# Designing a minibinder for a Verrucomicrobiota transcriptional repressor

The target, a transcriptional repressor from Verrucomicrobiota (possibly one domain of it): MICDLSEQIRTELVESLARIGQRPTPQREHVFRVLLSQRDHPTADEVYARAKIDMPTISLATVYNCLESLTACGLVRPVNIERESSRYCPNLSEHAHFHCRKTGRVYDIEIPQGLMQSLKKLLPQDCTAEDVQLAFHGVKASDNETVHRPQIHFHLS

The starting binder, 81 residues long: NSMSYLMELIKLKEDGSIWEVNIFDEKGNLLITLILRRIPTKGGKIEFEVEKEKANGLSPLMQKIFRDIAIAIVKFYVKHQ

Co-folded model of the target and the binder:
């Protein structure tokens, strides 16, 4: 089952496509979801086969157009090997939020690719990105010079 | 369902190259201790590996999740020191 995009990733999709005058069509969102769901550098034909599972009416030509759009806006990076079909991977860092309880500031924490997918396996929830949240609460070192053993609460929901 | 945890970071080397991370459940039970060591990289990227790990009754999935989380937080602290 292919899960929906997180609100953060969906926002980045909308903004990145908008930078090149394009819109986040359902097909573009779906192709991007397919790439994020399994990060094994698929060819366009492999993306198409996966995309058809949940969107049976999608055409191969549409998949190529979606990949081109996602590449042009920087969300997808093609991997070209001489004399072979191009392969594709997402060009995003996933991140979570750190709330500093001393200053009230919120910081982005880069997380390893695939951590959110692992969290989805742990929690018995829908496959939407908004159903799985990872949040940190603590005091950032530069916000408190006396923090010798930082204590950070984190929450999975 | 929601799950909450407490993570304690201990800098074992002043230069930030070695950290101890302890993760506790809501009741204060120690779930895992990780020793993270900074890996030399080209281009000055901040990367850590798990040098040592002691888990208390965690599934392999939970251990993987906690390793990933610990690395992310230590990288955050080192990057913004």
């Amino acid at each position: 089952m292919i899960c929906d995009l997180s609100e953060q990733i969906r926002t980045e999709l909308v903004e990145s496509l908008a930078r090149i005058g394009q819109r986040p069509t359902p097909q573009r969102e779906h192709v991007f979801r397919v790439l994020l769901s399994q990060r094994d550098h698929p060819t366009a034909d492999e993306v198409y086969a996966r995309a058809k599972i949940d969107m049976p009416t999608i055409s191969l030509a549409t998949v190529y157009n979606c990949l081109e759009s996602l590449t042009a806006c920087g969300l997808v990076r093609p991997v070209n090997i001489e004399r072979e079909s191009s392969r594709y991977c997402p060009n995003l860092s996933e991140h979570a939020h750190f709330h500093c309880r001393k200053t009230g500031r919120v910081y982005d924490i880069e997380i390893p690719q695939g951590l959110m997918q692992s969290l989805k396996k742990l929690l018995p929830q829908d496959c939407t990105a908004e159903d799985v949240q990872l949040a940190f609460h603590g005091v950032k070192a530069s916000d408190n010079e006396t923090v010798h053993r930082p204590q950070i609460h984190f929450h999975l929901s | 369902n929601s799950m909450s945890y407490l993570m304690e970071l201990i800098k074992l080397k002043e230069d930030g190259s070695i950290w101890e991370v302890n993760i506790f459940d809501e009741k204060g039970n120690l779930l895992i201790t990780l020793i993270l060591r900074r890996i030399p990289t080209k281009g000055g990227k901040i990367e850590f590996e798990v040098e040592k790990e002691k888990a208390n009754g965690l599934s392999p999935l939970m251990q993987k999740i906690f390793r990933d989380i610990a690395i992310a937080i230590v990288k955050f602290y080192v990057k913004h020191q």

The binder's first strand pairs with a target strand along Pro150 to Leu156. Its helix lies across a largely hydrophobic surface, from target Leu115, Leu119 and Leu122, past Phe136 and Phe154, to Phe98 and Tyr107.

All structures and effects on binding here are computed, not measured. Each round edits the best design so far, called the reference, and is compared with it.

## The helix face and the paired strand

Problem 1. What does Ile65Arg/Ile69Ala in the binder's helix do?

Solution. It is predicted to impair binding severely. In the reference, Ile65 nestles among target Leu115, Ser118, Leu119 and Leu122, while Ile69 meets Leu134, Phe136 and Phe154. The variant cannot be placed reliably on the target. A charge among leucines and a cavity beside aromatic rings are both plausible causes, but their effects cannot be separated.

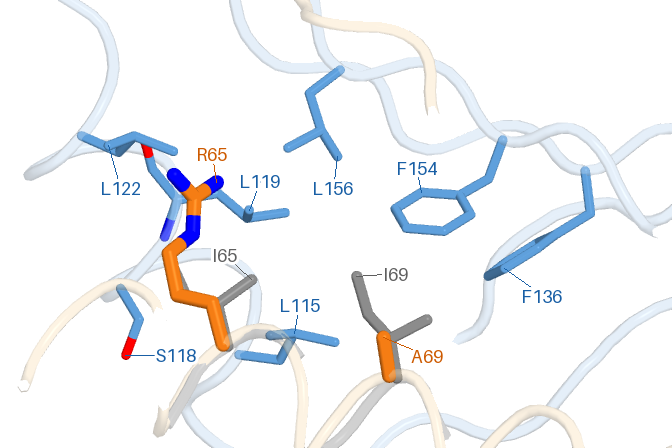
Ile65Arg/Ile69Ala laid onto the reference's pose, with old side chains gray, new ones orange and target residues, including Leu115, Leu119, Phe136 and Phe154, blue. Each close-up shows one of several predicted models, with close polar atoms joined by dashes; some don't hold up in repeat predictions, and the text doesn't count them.

Problem 2. How does Leu9Val in the binder's first strand fare?

Solution. It ranks better and becomes the reference. Leu9 makes a backbone hydrogen bond with target Pro150 and touches Ile152; Val9 bonds with His148 instead, while still touching Pro150. The whole pairing slides by two residues: binder Met3 moves from target Leu156 to Phe154, and Asn1 takes over Leu156. Valine's preference for strands may favor this new alignment.

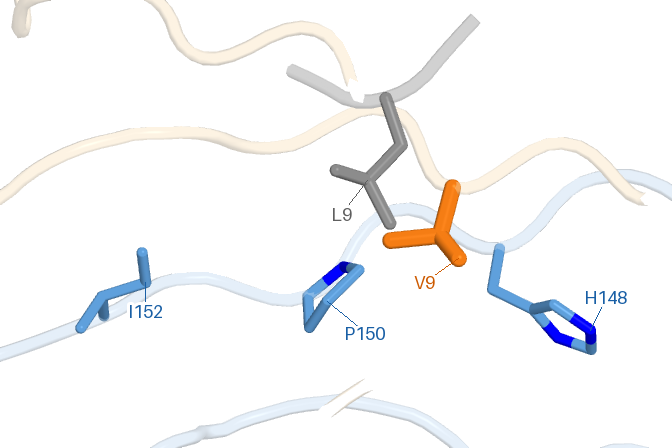
Leu9Val with target His148, Pro150 and Ile152.

Problem 3. What follows from Asn1Gln at the binder's N-terminus?

Solution. The ranking hardly moves, and the edit is set aside. Gln1 keeps the backbone hydrogen bond to target Leu156 and also reaches Leu123. Either residue can supply that backbone bond, which may explain the tie.

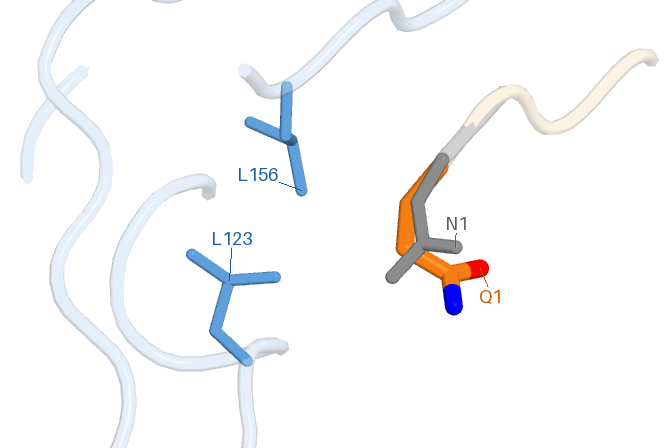
Asn1Gln with target Leu123 and Leu156.

Problem 4. What happens with Tyr5Leu/Tyr77Gln, in the binder's strand and helix respectively?

Solution. The variant ranks far worse. Leu5 retains the backbone bond to target Ile152, but its side chain leans on Ile152 rather than Phe154. Gln77 stays against target His148 and loses Phe98. Each edit removes a contact between aromatic rings, so either could be responsible.

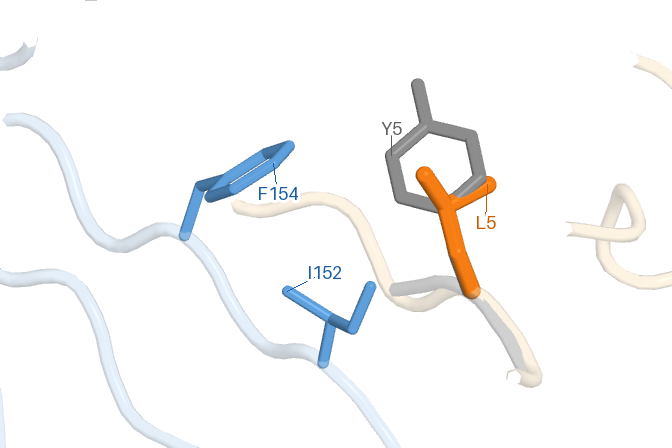
Tyr5Leu with target Ile152 and Phe154.

## The helix's C-terminal end and the interface rim

Problem 5. Does Lys75Asn/Gln81Asp, toward the binder's C-terminus, change the prediction?

Solution. Binding is predicted to stay about the same, so the reference stands. Lys75 only grazes target Glu110, while Gln81 touches Asp143 and hydrogen-bonds to His148. Neither replacement holds a lasting contact, suggesting that these peripheral polar interactions contribute little.

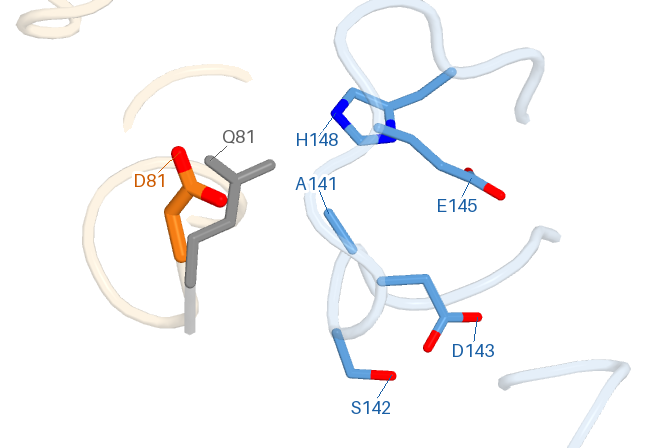
Gln81Asp with target Asp143, Glu145 and His148.

Problem 6. Where does Trp19Tyr/Phe76His, in the binder's second strand and helix, rank?

Solution. It ranks worse. Trp19 merely brushes target His148, and Tyr19 has no stable partner. His76 keeps target Tyr107 and Ile109 but loses Phe98. A smaller, more polar ring probably suits this hydrophobic patch less well, though the edit at 19 may contribute.

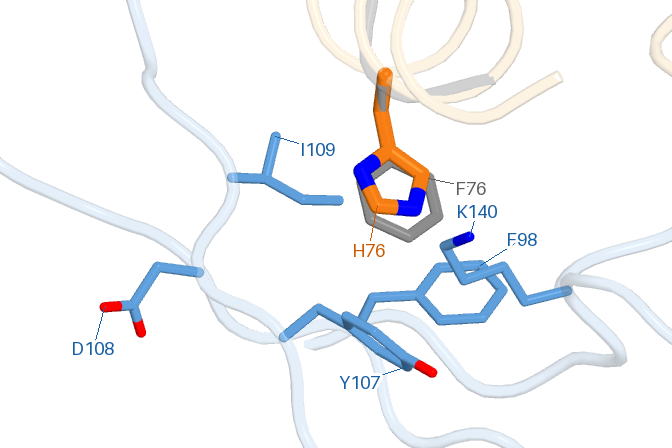
Phe76His with target Phe98, Tyr107 and Ile109.

Problem 7. What is the effect of Ser4Asn in the binder's first strand?

Solution. It leaves the ranking essentially unchanged and is not kept. Ser4 hydrogen-bonds to target Gln151, His153 and the backbone of Ile152; Asn4 retains only the bond to His153. Water competes for such polar partners, which may limit what the lost bonds are worth.

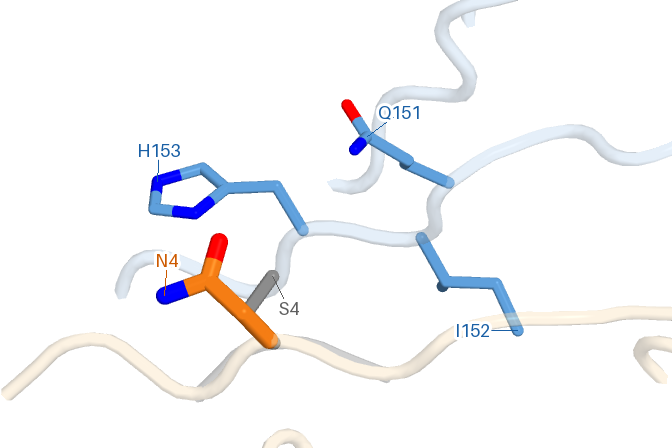
Ser4Asn with target Gln151, Ile152 and His153.

Problem 8. How does Asp68Leu in the binder's helix compare?

Solution. It is about level with the reference, which stays. Both side chains rest against target Pro112 and Leu115. Leucine looks the more natural partner for them, but binder Ile69 and Ala72 lose target Leu134 and Ile111 respectively, perhaps offsetting any gain.

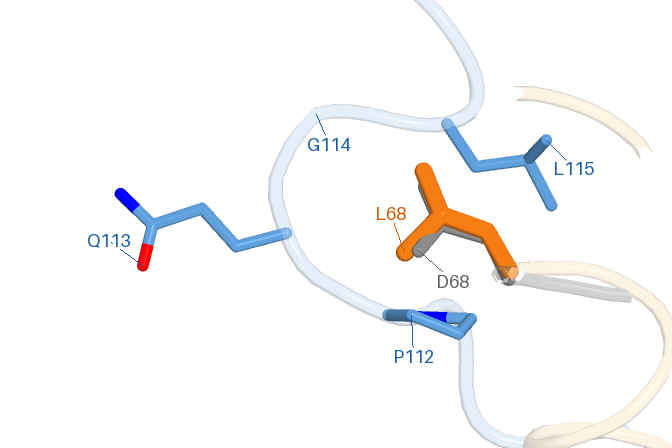
Asp68Leu with target Pro112 and Leu115.

Problem 9. And the helix pair Asp68Val/Phe76Tyr?

Solution. This is predicted to impair binding greatly. Val68 keeps target Pro112 and Leu115. Tyr76 holds Tyr107 and Ile109 and reaches Lys140 but, like His76, loses Phe98. Binder Met3 also slips back from target Phe154 to Leu156. Since leucine is tolerated at 68, suspicion falls on the hydroxyl added at 76. However, valine is a poorer helix former than leucine and is not tested alone.

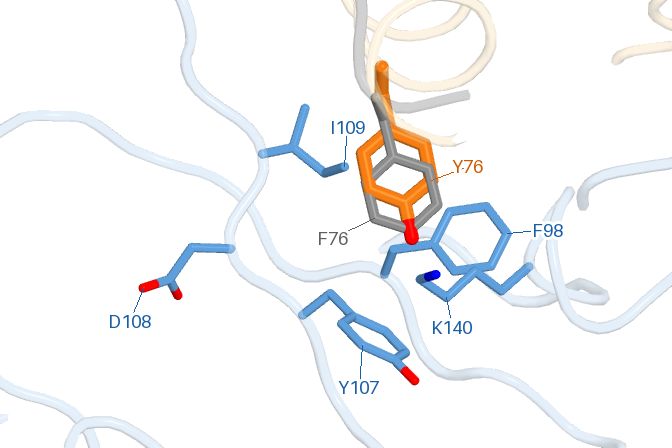
Phe76Tyr with target Phe98, Tyr107, Ile109 and Lys140.

## Along the strand and across the helix

Problem 10. What comes of Tyr5Phe/Tyr77Leu in the binder's strand and helix?

Solution. The design ranks worse. Phe5 preserves the backbone bond to target Ile152 and the contact with Phe154, and its ring also touches Ile152. Leu77, like Gln77, keeps His148 but loses Phe98. That makes position 77 the likelier cause, although the missing hydroxyl at 5 cannot be excluded.

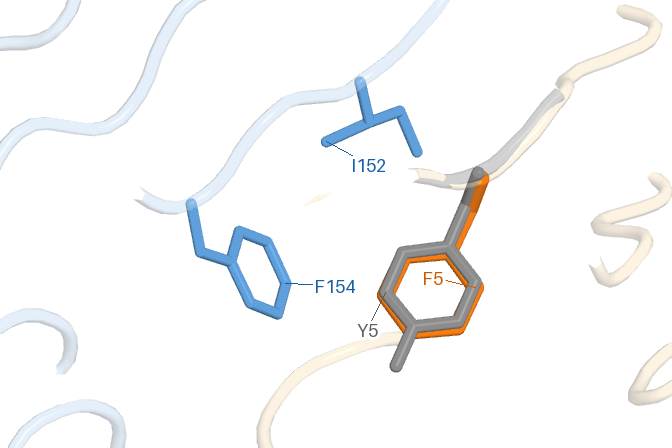
Tyr5Phe with target Ile152 and Phe154.

Problem 11. What does Ala72Ser do in the middle of the binder's helix?

Solution. It makes no appreciable difference to the ranking and is dropped. Ala72 sits against target Ile111, whereas Ser72 only skims the stretch from Ile109 to Pro112. Serine is probably small enough to fit without disturbing its neighbors.

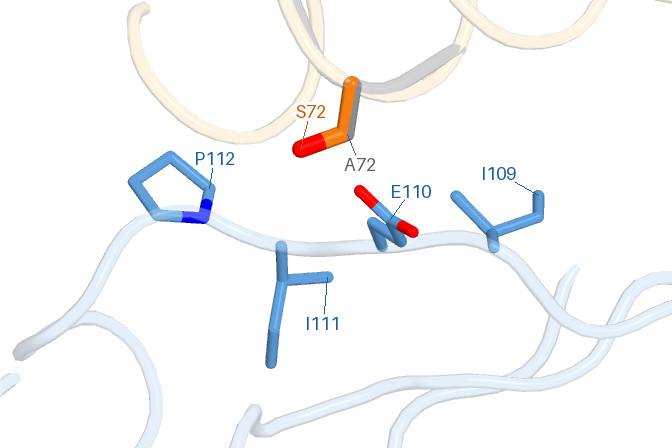
Ala72Ser with target Ile109, Glu110, Ile111 and Pro112.

Problem 12. How does Ser2Leu, near the start of the binder's strand, fare?

Solution. Predicted binding is much the same, and Ser2 stays. Its hydrogen bond to target His155 gives way to leucine lying against His153 and His155. Histidine offers both polar atoms and a flat ring, so one interaction may compensate for the other.

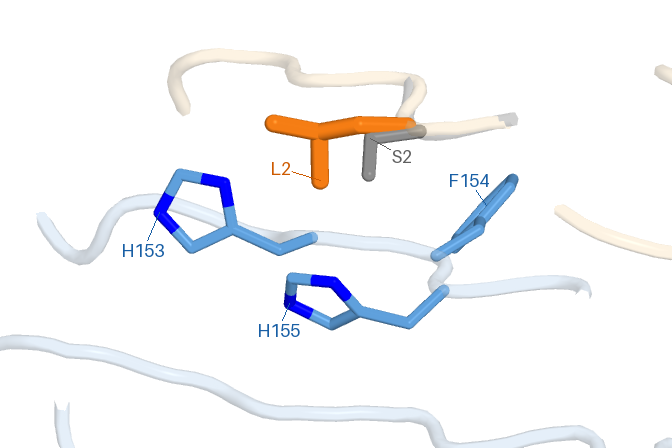
Ser2Leu with target His153 and His155.

Problem 13. What results from Trp19Ala/Leu61Ser, in the binder's second strand and helix?

Solution. The ranking falls sharply. Leu61 covers target Ser118, Lys121 and Leu122, but neither Ser61 nor Ala19 keeps a steady contact. The binder shifts, and its strand returns to the starting alignment, with Met3 paired to target Leu156. Losing hydrophobic cover at 61 is a plausible cause. So is removing a large tryptophan that may support the binder's own fold.

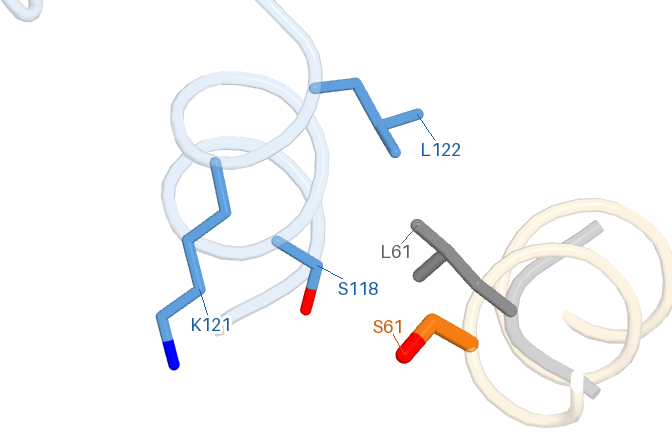
Leu61Ser with target Ser118, Lys121 and Leu122.

Problem 14. What is the outcome of Asn1Gln/Ile69Phe, at the binder's N-terminus and in its helix?

Solution. It is predicted to improve binding, and both edits enter the reference. Gln1 keeps the backbone bond to target Leu156. Phe69 retains Leu134, Ile152 and Phe154, gives up Phe136, and reaches Leu115 and Leu119. Since Asn1Gln alone is neutral in round 3, the gain probably comes from the larger ring filling the hydrophobic space between the target's helix and strands.

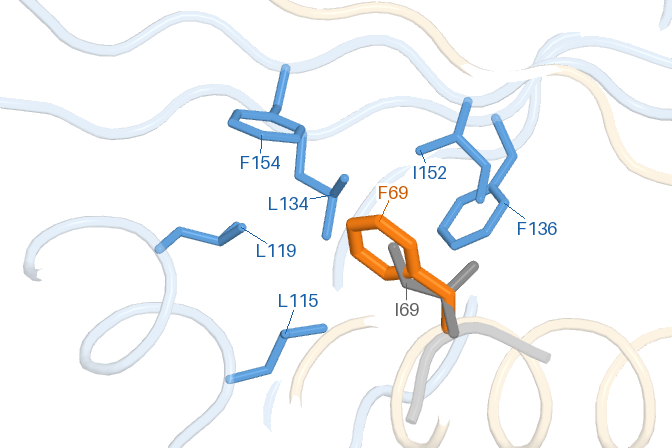
Ile69Phe with target Leu115, Leu119, Leu134, Phe136, Ile152 and Phe154.

Problem 15. Does Ile73Thr/Gln81Lys, in the binder's helix and tail, alter the ranking?

Solution. Hardly at all, and neither edit is kept. Ile73 lies against target Phe98, Phe136 and Pro150, while Thr73 only brushes Ile109, Phe136 and Pro150. Lys81 loses a faint contact with His148. Binder His80 gains a backbone hydrogen bond to target Lys140, but the contacts do not clearly explain why the looser fit costs so little.

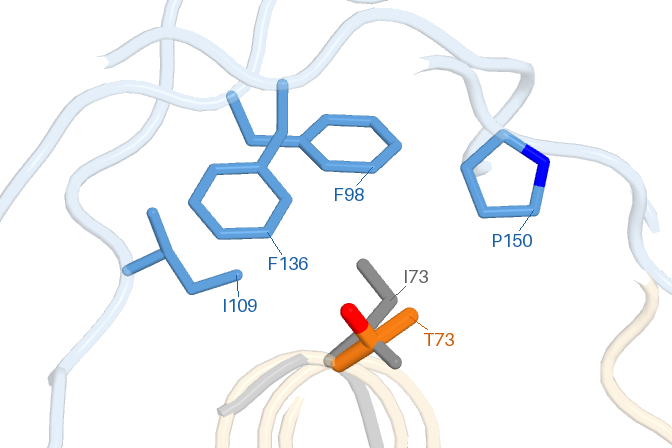
Ile73Thr with target Phe98, Ile109, Phe136 and Pro150.

Problem 16. What does Ile65Tyr in the binder's helix bring?

Solution. It is predicted to impair binding and is discarded. Tyr65 keeps target Leu115, Ser118, Leu119 and Leu122, and even hydrogen-bonds to Ser118. Yet binder Leu61 loses Ser118 and Leu122. The bulky ring probably crowds its neighbor off the target, at a cost that the new bonding does not repay.

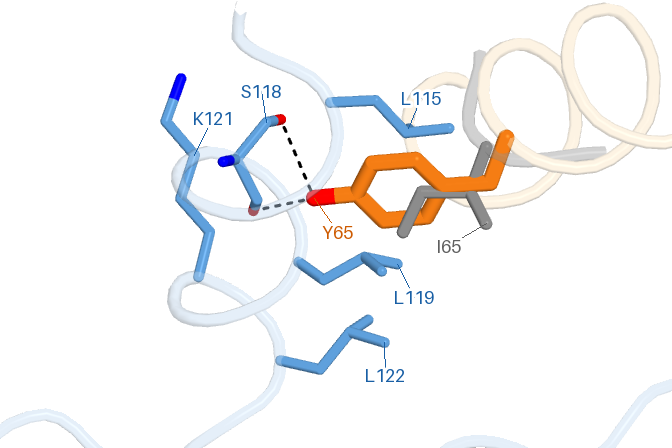
Ile65Tyr with target Leu115, Ser118, Leu119, Lys121 and Leu122.

## The whole interface

The best design comes from round 14 and carries Asn1Gln/Leu9Val/Ile69Phe. It ranks far better than the start, and its interface is predicted with confidence.

Its sequence: QSMSYLMEVIKLKEDGSIWEVNIFDEKGNLLITLILRRIPTKGGKIEFEVEKEKANGLSPLMQKIFRDFAIAIVKFYVKHQ

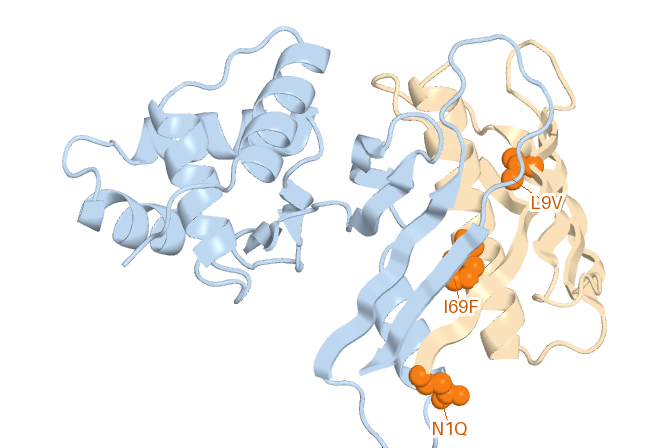
The whole final complex, with the target pale blue, the binder pale orange and the side chains that differ from the start as orange spheres.

The predictions favor a binder strand whose backbone pairs along the target from Leu156 to Thr146, with valine at binder position 9 opposite target His148. An aromatic residue at 5 maintains contact with target Phe154, though its contribution is not isolated.

On the binder's helix, they favor hydrophobic side chains of matched size: Leu61 and the compact Ile65 against the target's helix around Leu122, and the larger Phe69 spanning target Leu115, Leu119, Leu134 and Phe154. Further along, binder Phe76 and Tyr77 both reach target Phe98. Every variant that replaces either loses that contact and ranks lower, though always alongside another edit.

Binder positions 1, 2, 4, 68, 72, 73, 75 and 81 each accept a substitution with little predicted change. The predictions argue against tyrosine at 65 and, less certainly because the edits come in pairs, against a charge at 65, small residues at 61 or 69, polar rings at 76, and removing the ring at 19 or 77.